# Designing a nanobody against an anti-sigma factor antagonist from Synechococcales

Target sequence: MDLSVLSESHTNYWLVTLKGDIDTKTAPSLLDALTKIDLSILSELRIDMAAVGFLSSAGLRAFVFAKQKMPFESRLILIGTNAEIADVINKTGLTQAITLVADHESIQ

Starting nanobody, numbered sequentially: QVQLVESGGGLVQAGGSLRLSCAASGSISGALAAGWYRQAPGKQRELVAAIFSDGFILYADSVKGRFTLSRDNAKNTVYLQMNSLKPEDTAVYYCNVELDESYWGQGTQVTVSS

Co-folded model of the target and the binder:
């Protein structure tokens, strides 16, 4: 399955909406899209994952890379991850760097 | 096509060590990720450790400090050094390499007796 990436700048955050699978073939295009954002000045990056079925380890690395480029006090938020994706993020301790929320309304 | 062959599994007592090897039939130097997953009876397959093209290594919390992932590009081999093994580490361990597509080994059994 291909990956659709929509990137939108908002006043107080940047939103990336993803549809499809983040696998070995598509993870590089995700990383490319993230590097086009001026991450060093963002307080908040939101990734809508509601239409994402699969996240490979290469895809997971792309999110960690993006967070590493963001300011220390900033938030990287994944919205609507399925249970398998949430499980790997929890079991690898990445919730200390990545915030998981159920939907856009859950963001504080 | 790349074939992955795991070795080094077996039966070991708790507190013991094993070293798993995953030999690839071709170059893995260009891999986006390489590492190990495991699956215990009745559980879903879970990530154990992965090394990425930039050298970053991610470990499952349950194995941090006990397991060490490494890669030898000259030998096209990925290693998992497993120390201080616990019965909870009992599982089939699968090698995974993400290159042009995702490649998997057939698995090697690790059994840790109490």
């Amino acid at each position: 399955m291909d990956l659709s990436v929509l990137s939108e700048s908002h006043t107080n955050y940047w939103l990336v909406t993803l549809k499809g699978d983040i696998d070995t073939k598509t993870a590089p295009s995700l990383l490319d899209a993230l590097t086009k954002i001026d991450l060093s000045i963002l307080s908040e990056l939101r990734i809508d994952m509601a239409a994402v079925g699969f996240l490979s380890s290469a895809g997971l690395r792309a999110f960690v890379f993006a967070k590493q480029k963001m300011p220390f006090e900033s938030r990287l938020i994944l919205i609507g991850t399925n249970a398998e994706i949430a499980d790997v993020i929890n079991k690898t301790g990445l919730t200390q760097a990545i915030t998981l929320v159920a939907d856009h309304e859950s963001i504080q | 096509q790349v074939q992955l062959v795991e070795s080094g599994g077996g039966l070991v007592q708790a507190g013991g060590s094993l070293r798993l090897s995953c030999a690839a039939s071709g170059s893995i130097s260009g891999a986006l990720a390489a590492g190990w997953y495991r699956q215990a009876p009745g559980k879903q397959r879970e990530l154990v450790a992965a090394i990425f093209s930039d050298g970053f290594i991610l470990y499952a919390d349950s194995v941090k400090g006990r397991f060490t992932l490494s890669r030898d590009n000259a030998k096209n081999t990925v290693y998992l050094q497993m120390n201080s093994l616990k019965p909870e580490d009992t599982a089939v361990y699968y090698c995974n390499v993400e290159l042009d597509e995702s490649y998997w080994g057939q698995g090697t059994q690790v059994t840790v007796s109490s």

All structures and binding effects described here are computed predictions rather than experimental measurements.

## Round 1: F52R and F56L

What do F52R and F56L do in the binder's CDR2 loop? They are predicted to destabilize the complex greatly. Originally, both rings lie against target Arg61, with Phe52 also meeting target Ser57 and Phe56 meeting target Val64. The variant has no reliable pose, perhaps because Arg52 brings positive charge beside the target's arginine.

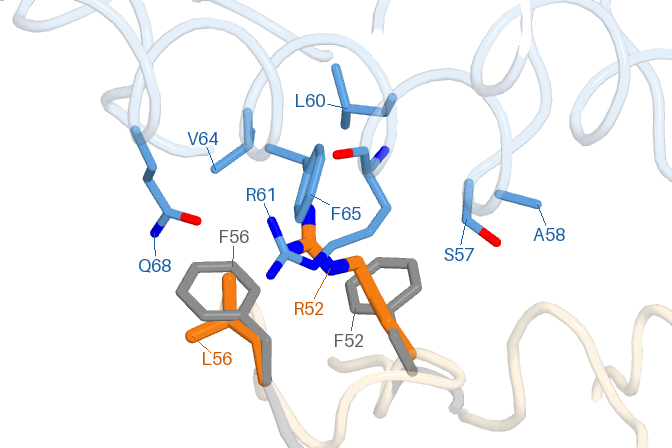
F52R and F56L overlaid on the earlier pose near target Ser57, Arg61 and Val64, with old side chains gray, new ones orange and target residues blue. In every panel, a dashed line is a polar contact in that particular model; some don't hold up in repeat predictions, and the text doesn't count them.

## Round 2: L58K and Y59F

How do L58K and Y59F fare? They are expected to reduce affinity sharply. Binder Leu58 nestles against target Leu60, Thr92 and Leu94, while Tyr59 only grazes that threonine. The variant's placement is uncertain, but a charged lysine plausibly suits this greasy patch poorly.

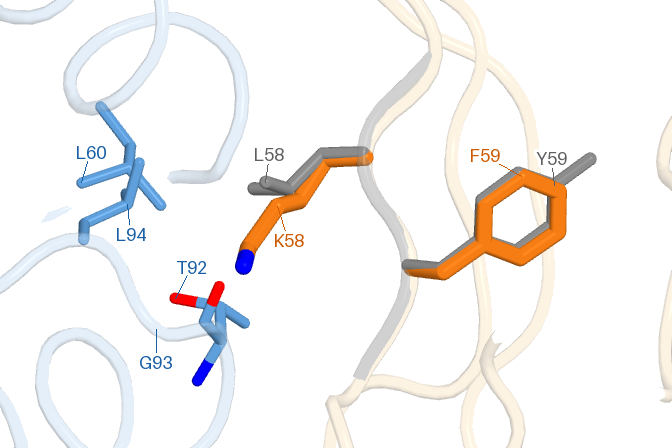
L58K and Y59F overlaid on the earlier pose near target Leu60, Thr92 and Leu94.

## Round 3: G30S and L32Y

What about G30S and L32Y in CDR1? They are predicted to be harmful. Binder Gly30 has no lasting contact, whereas Leu32 rests against target Thr24, Pro28 and Ala58. Tyrosine may be too bulky there, though no dependable pose emerges to show it.

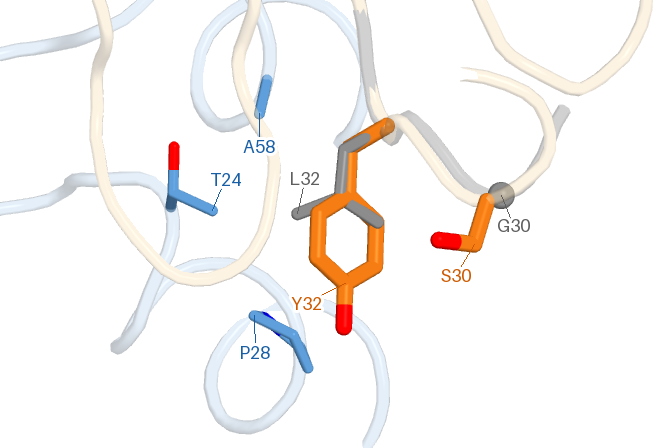
G30S and L32Y near target Thr24, Pro28 and Ala58.

## Round 4: L32Y and F52W

What happens when L32Y accompanies F52W? The pair is predicted to be very harmful, and the binder's position becomes unclear. Binder residues 32 and 52 both start out against the target helix carrying Ser57, Ala58 and Arg61, so larger rings may crowd it.

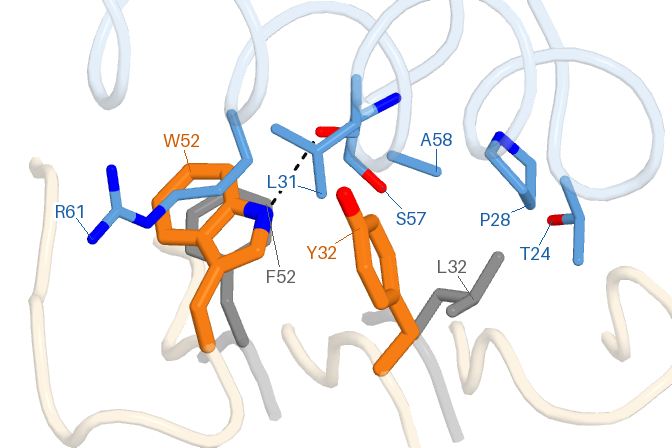
L32Y and F52W near target Pro28, Ser57, Ala58 and Arg61.

## Round 5: F52V and Y59F

How does the binder respond to F52V and Y59F? Affinity is expected to be much reduced, with no trustworthy pose. Valine probably cannot cover target Ser57 and Arg61 as the ring does, although removing binder Tyr59's hydroxyl could also matter.

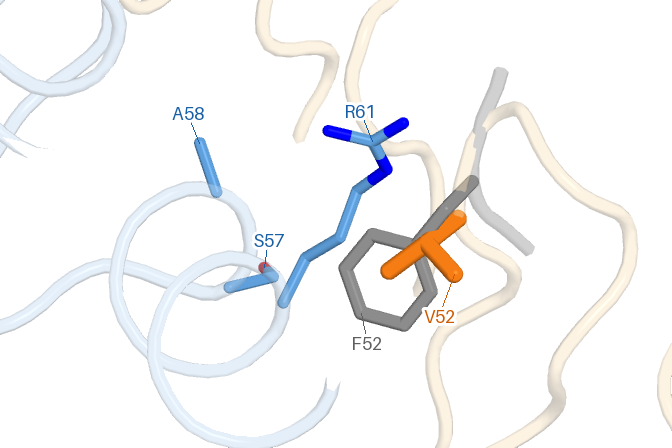
F52V near target Ser57, Ala58 and Arg61.

## Round 6: L32Y and E101D

What follows from L32Y with E101D in CDR3? They are predicted to destabilize the complex severely, leaving its arrangement unresolved. Binder Glu101 only brushes target Thr24, so suspicion falls on Tyr32 beside target Pro28 and Ala58, but that change is never tested alone.

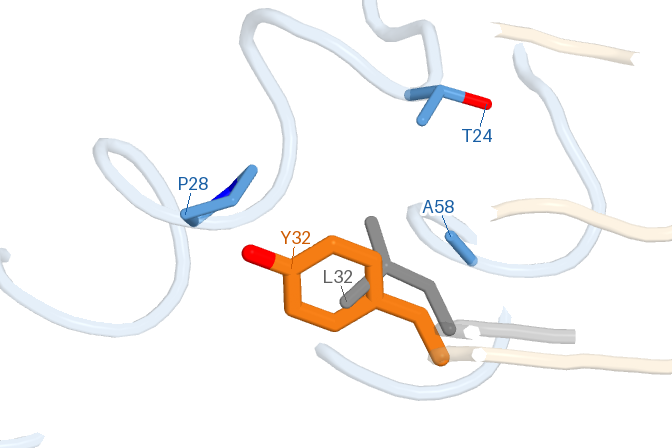
L32Y near target Thr24, Pro28 and Ala58.

## Round 7: L58F and Y59F

Where do L58F and Y59F lead? They are predicted to be strongly harmful, and no convincing pose results. Phenylalanine keeps binder position 58 hydrophobic, but its flat ring may fit target Leu60, Thr92 and Leu94 less well than leucine. Y59F again clouds the reading.

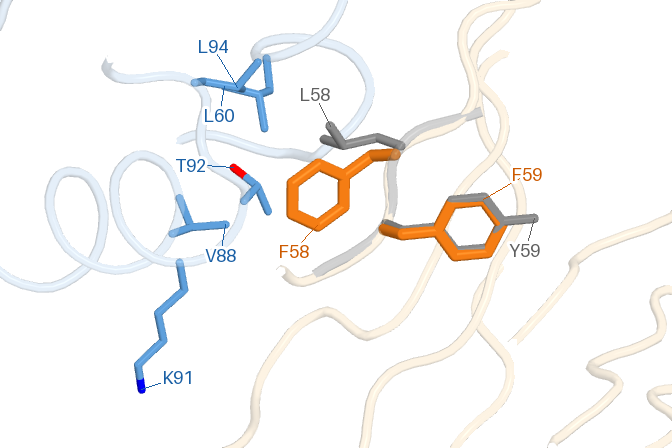
L58F and Y59F overlaid on the earlier pose near target Leu60, Thr92 and Leu94.

## Round 8: F52R and F56N

What is the effect of F52R with F56N? They are expected to reduce affinity greatly. Polar side chains replace both rings that cover target Arg61, including the one reaching target Val64. The variant cannot be placed reliably, and lost nonpolar packing is a likely reason.

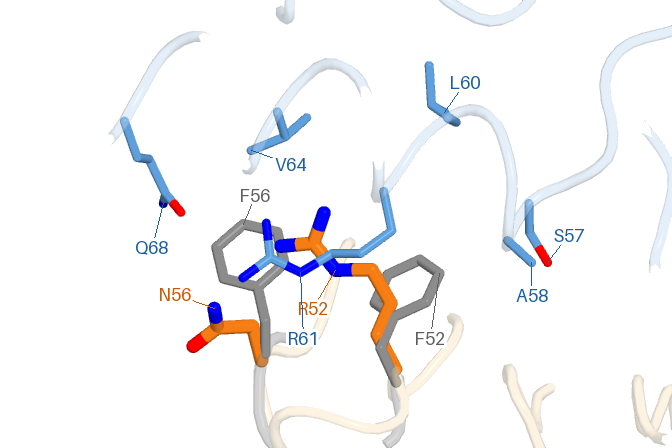
F52R and F56N overlaid on the earlier pose near target Ser57, Arg61 and Val64.

## Round 9: L32A and E98S

What comes of L32A and E98S? They are predicted to destabilize the complex. Binder Glu98 hydrogen-bonds to target Thr24, Ser56 and Ser57, including the Ser57 backbone. Serine probably falls short of these partners, and alanine offers target Pro28 less surface than leucine, but the new pose is too uncertain to tell.

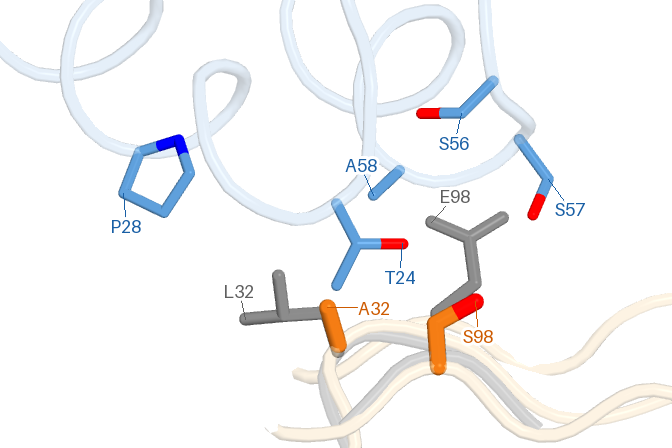
L32A and E98S overlaid on the earlier pose near target Thr24, Pro28, Ser56 and Ser57.

## Round 10: F52A

What does F52A do alone? It is predicted to be very harmful. With the ring against target Ser57 and Arg61 cut back to a methyl group, no credible pose remains. This single change shows that the modelled interface depends on binder Phe52.

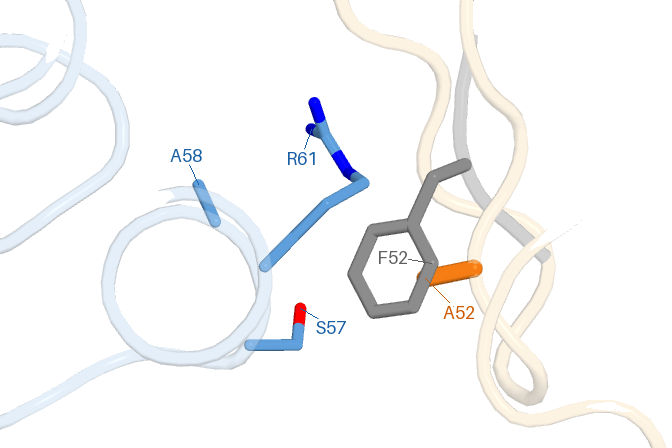
F52A near target Ser57, Ala58 and Arg61.

## Round 11: L99I and D100N

How do L99I and D100N fare in CDR3? They are expected to enhance affinity greatly, and both enter the best design so far. Before and after, these residues only skim target Thr24, with position 100 also near target Lys25. Binder Glu98 gains contact with target Ala58, while binder Leu32 loses Thr24. The changes may act indirectly, by positioning Glu98.

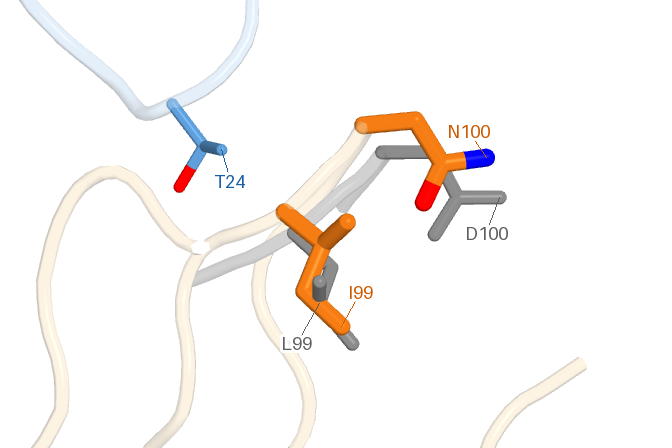
L99I and D100N near target Thr24.

## Round 12: E98H

What happens with E98H? It is predicted to destabilize the complex greatly, leaving no dependable pose. Binder Glu98 hydrogen-bonds to target Thr24 and Ser56 and to the backbone of target Ser57 and Ala58. A carboxylate suits the hydroxyls and exposed backbone amides at a helix's start, a role histidine probably cannot fill.

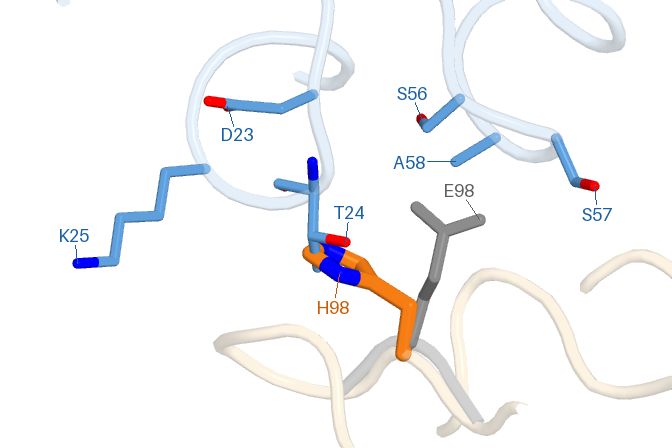
E98H overlaid on the earlier pose near target Thr24, Ser56, Ser57 and Ala58.

## Round 13: D54W and Y59T

What about D54W and Y59T? They are expected to reduce affinity sharply, and the binder's placement becomes doubtful. Tryptophan cannot keep binder Asp54's salt bridge with target Arg61. That is a likely cause, although shrinking binder Tyr59, at the fringe near target Thr92, may contribute.

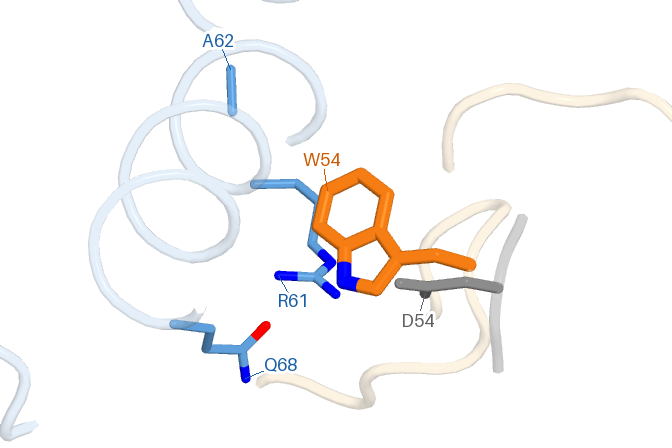
D54W overlaid on the earlier pose near target Arg61, Ala62 and Gln68.

## Round 14: I57T

What does I57T do in CDR2? It is predicted to be helpful and joins the best design so far. Neither side chain touches the target consistently, so contacts do not explain the gain. Threonine, similarly branched but more polar, may simply suit an exposed position.

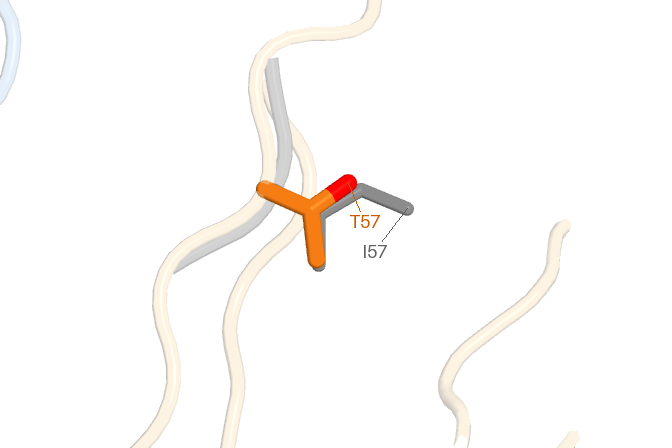
I57T, with no target residue close enough to draw.

## Round 15: F52T and E101L

How does the design respond to F52T and E101L? They are predicted to be strongly harmful. Binder Thr52 still meets target Arg61 but loses Ser57, and binder Leu101 only grazes target Thr24 and Lys25. Binder Leu47, Leu58 and Glu98 also lose packing against target Val88, Leu60 and Ala58, respectively, suggesting a broadly loosened fit.

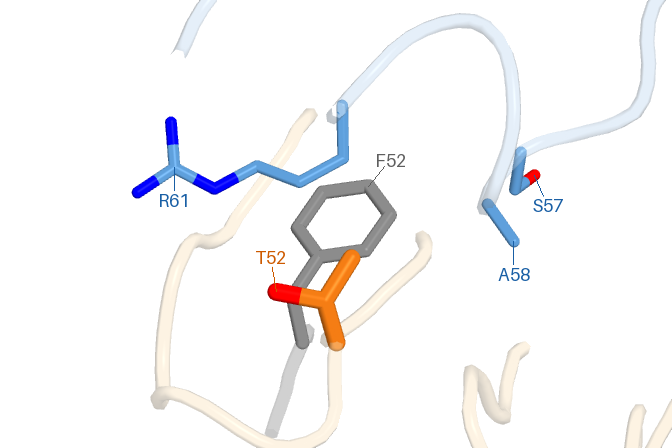
F52T near target Ser57, Ala58 and Arg61.

## Round 16: I99L

What happens when I99L restores the original leucine? Affinity is expected to be much reduced. Either residue merely brushes target Thr24. However, binder Glu98 loses its packing on target Ala58 and gains a hydrogen bond to target Ser57, while binder Tyr37 loses its own bond to that serine. This points to Ile99 as a major contributor in round 11, perhaps because branching near the backbone steadies the loop.

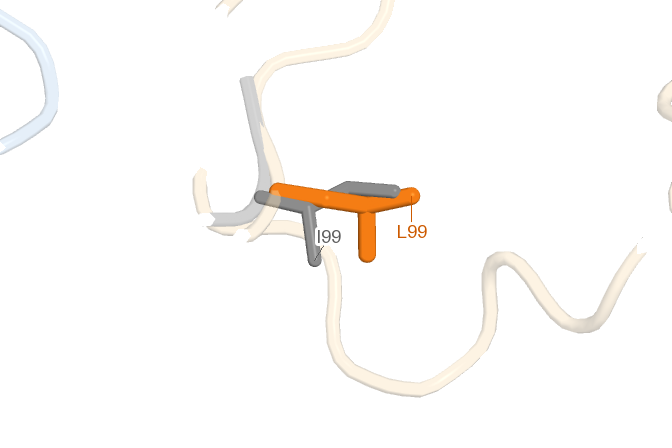
I99L, with no target residue close enough to draw.

## Round 17: A50V and N100D

What follows from A50V and N100D? They are predicted to stabilize the complex and are carried into the best design so far, returning position 100 to aspartate. Binder residue 50 still just skims target Ser57, residue 100 stays marginally near target Thr24 and Lys25, and binder Leu58 loses target Leu60. These contacts do not account for the gain, and neither change can be credited alone.

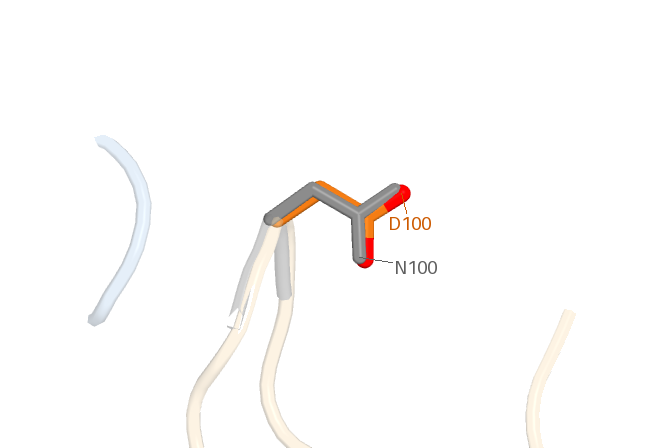
N100D, with no target residue close enough to draw.

## Round 18: F56D and E101N

What is the effect of F56D and E101N? They are predicted to destabilize the complex greatly. Binder Asp56 forms a salt bridge with target Arg61 and a hydrogen bond with target Gln68, but the ring's packing on Arg61 and Val64 disappears. Binder Asn101 slips away from target Lys25, and binder Tyr37 and Phe52 both lose target Ser57. The new polar bonds apparently cannot offset these losses.

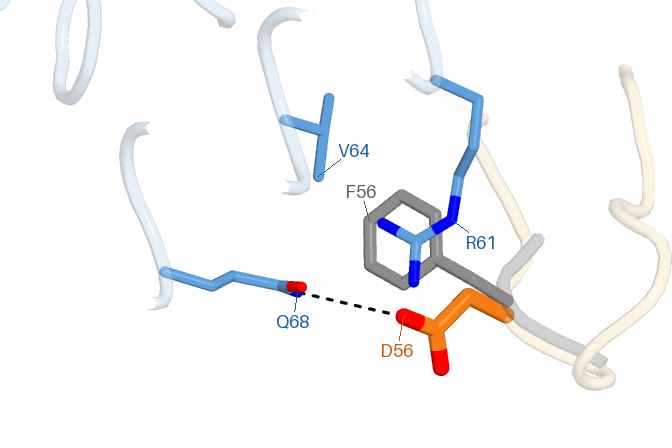
F56D near target Arg61, Val64 and Gln68.

## The resulting design

The best design overall comes from round 17 and differs from the start by A50V, I57T and L99I. Its interface is modelled with confidence, and the changes together are expected to enhance affinity greatly.

Final sequence: QVQLVESGGGLVQAGGSLRLSCAASGSISGALAAGWYRQAPGKQRELVAVIFSDGFTLYADSVKGRFTLSRDNAKNTVYLQMNSLKPEDTAVYYCNVEIDESYWGQGTQVTVSS

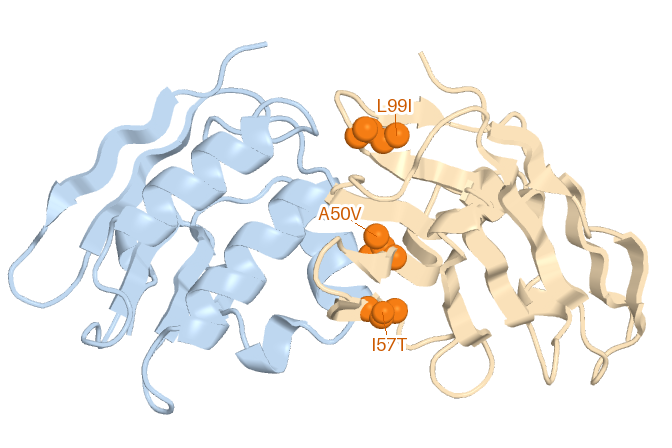
The whole final complex, with the target pale blue, the binder pale orange and side chains that differ from the start shown as orange spheres.

## What this target wants from a binder

The predictions favor phenylalanines at binder positions 52 and 56, covering target Ser57, Arg61 and Val64, with Asp54 balancing the arginine's charge. They also favor binder Glu98 as a hydrogen-bond acceptor around target Thr24 and Ser56 through Ala58. Medium-sized hydrophobic side chains suit the flanks: binder Leu32 against target Pro28 and Ala58, and binder Leu58 against target Thr92 and Leu94.

The binder's framework also contributes in the model, though none of these residues is varied. Tyr37 hydrogen-bonds to target Ser57, Leu47 meets target Val88, Glu46 forms a salt bridge with target Lys91, and Asp61 and Lys64 bond to the backbone of target Lys91 and Thr92, respectively.

The predicted gains come from modest changes beside the main contacts: Ile99, Thr57, and Val50 together with Asp100. The predictions argue against replacing binder Phe52 or Glu98, or returning position 99 to leucine. Less directly, because the evidence comes from paired changes, they discourage resizing Leu32, removing Asp54's charge, putting lysine or a ring at 58, and trading Phe56 for a smaller or polar side chain.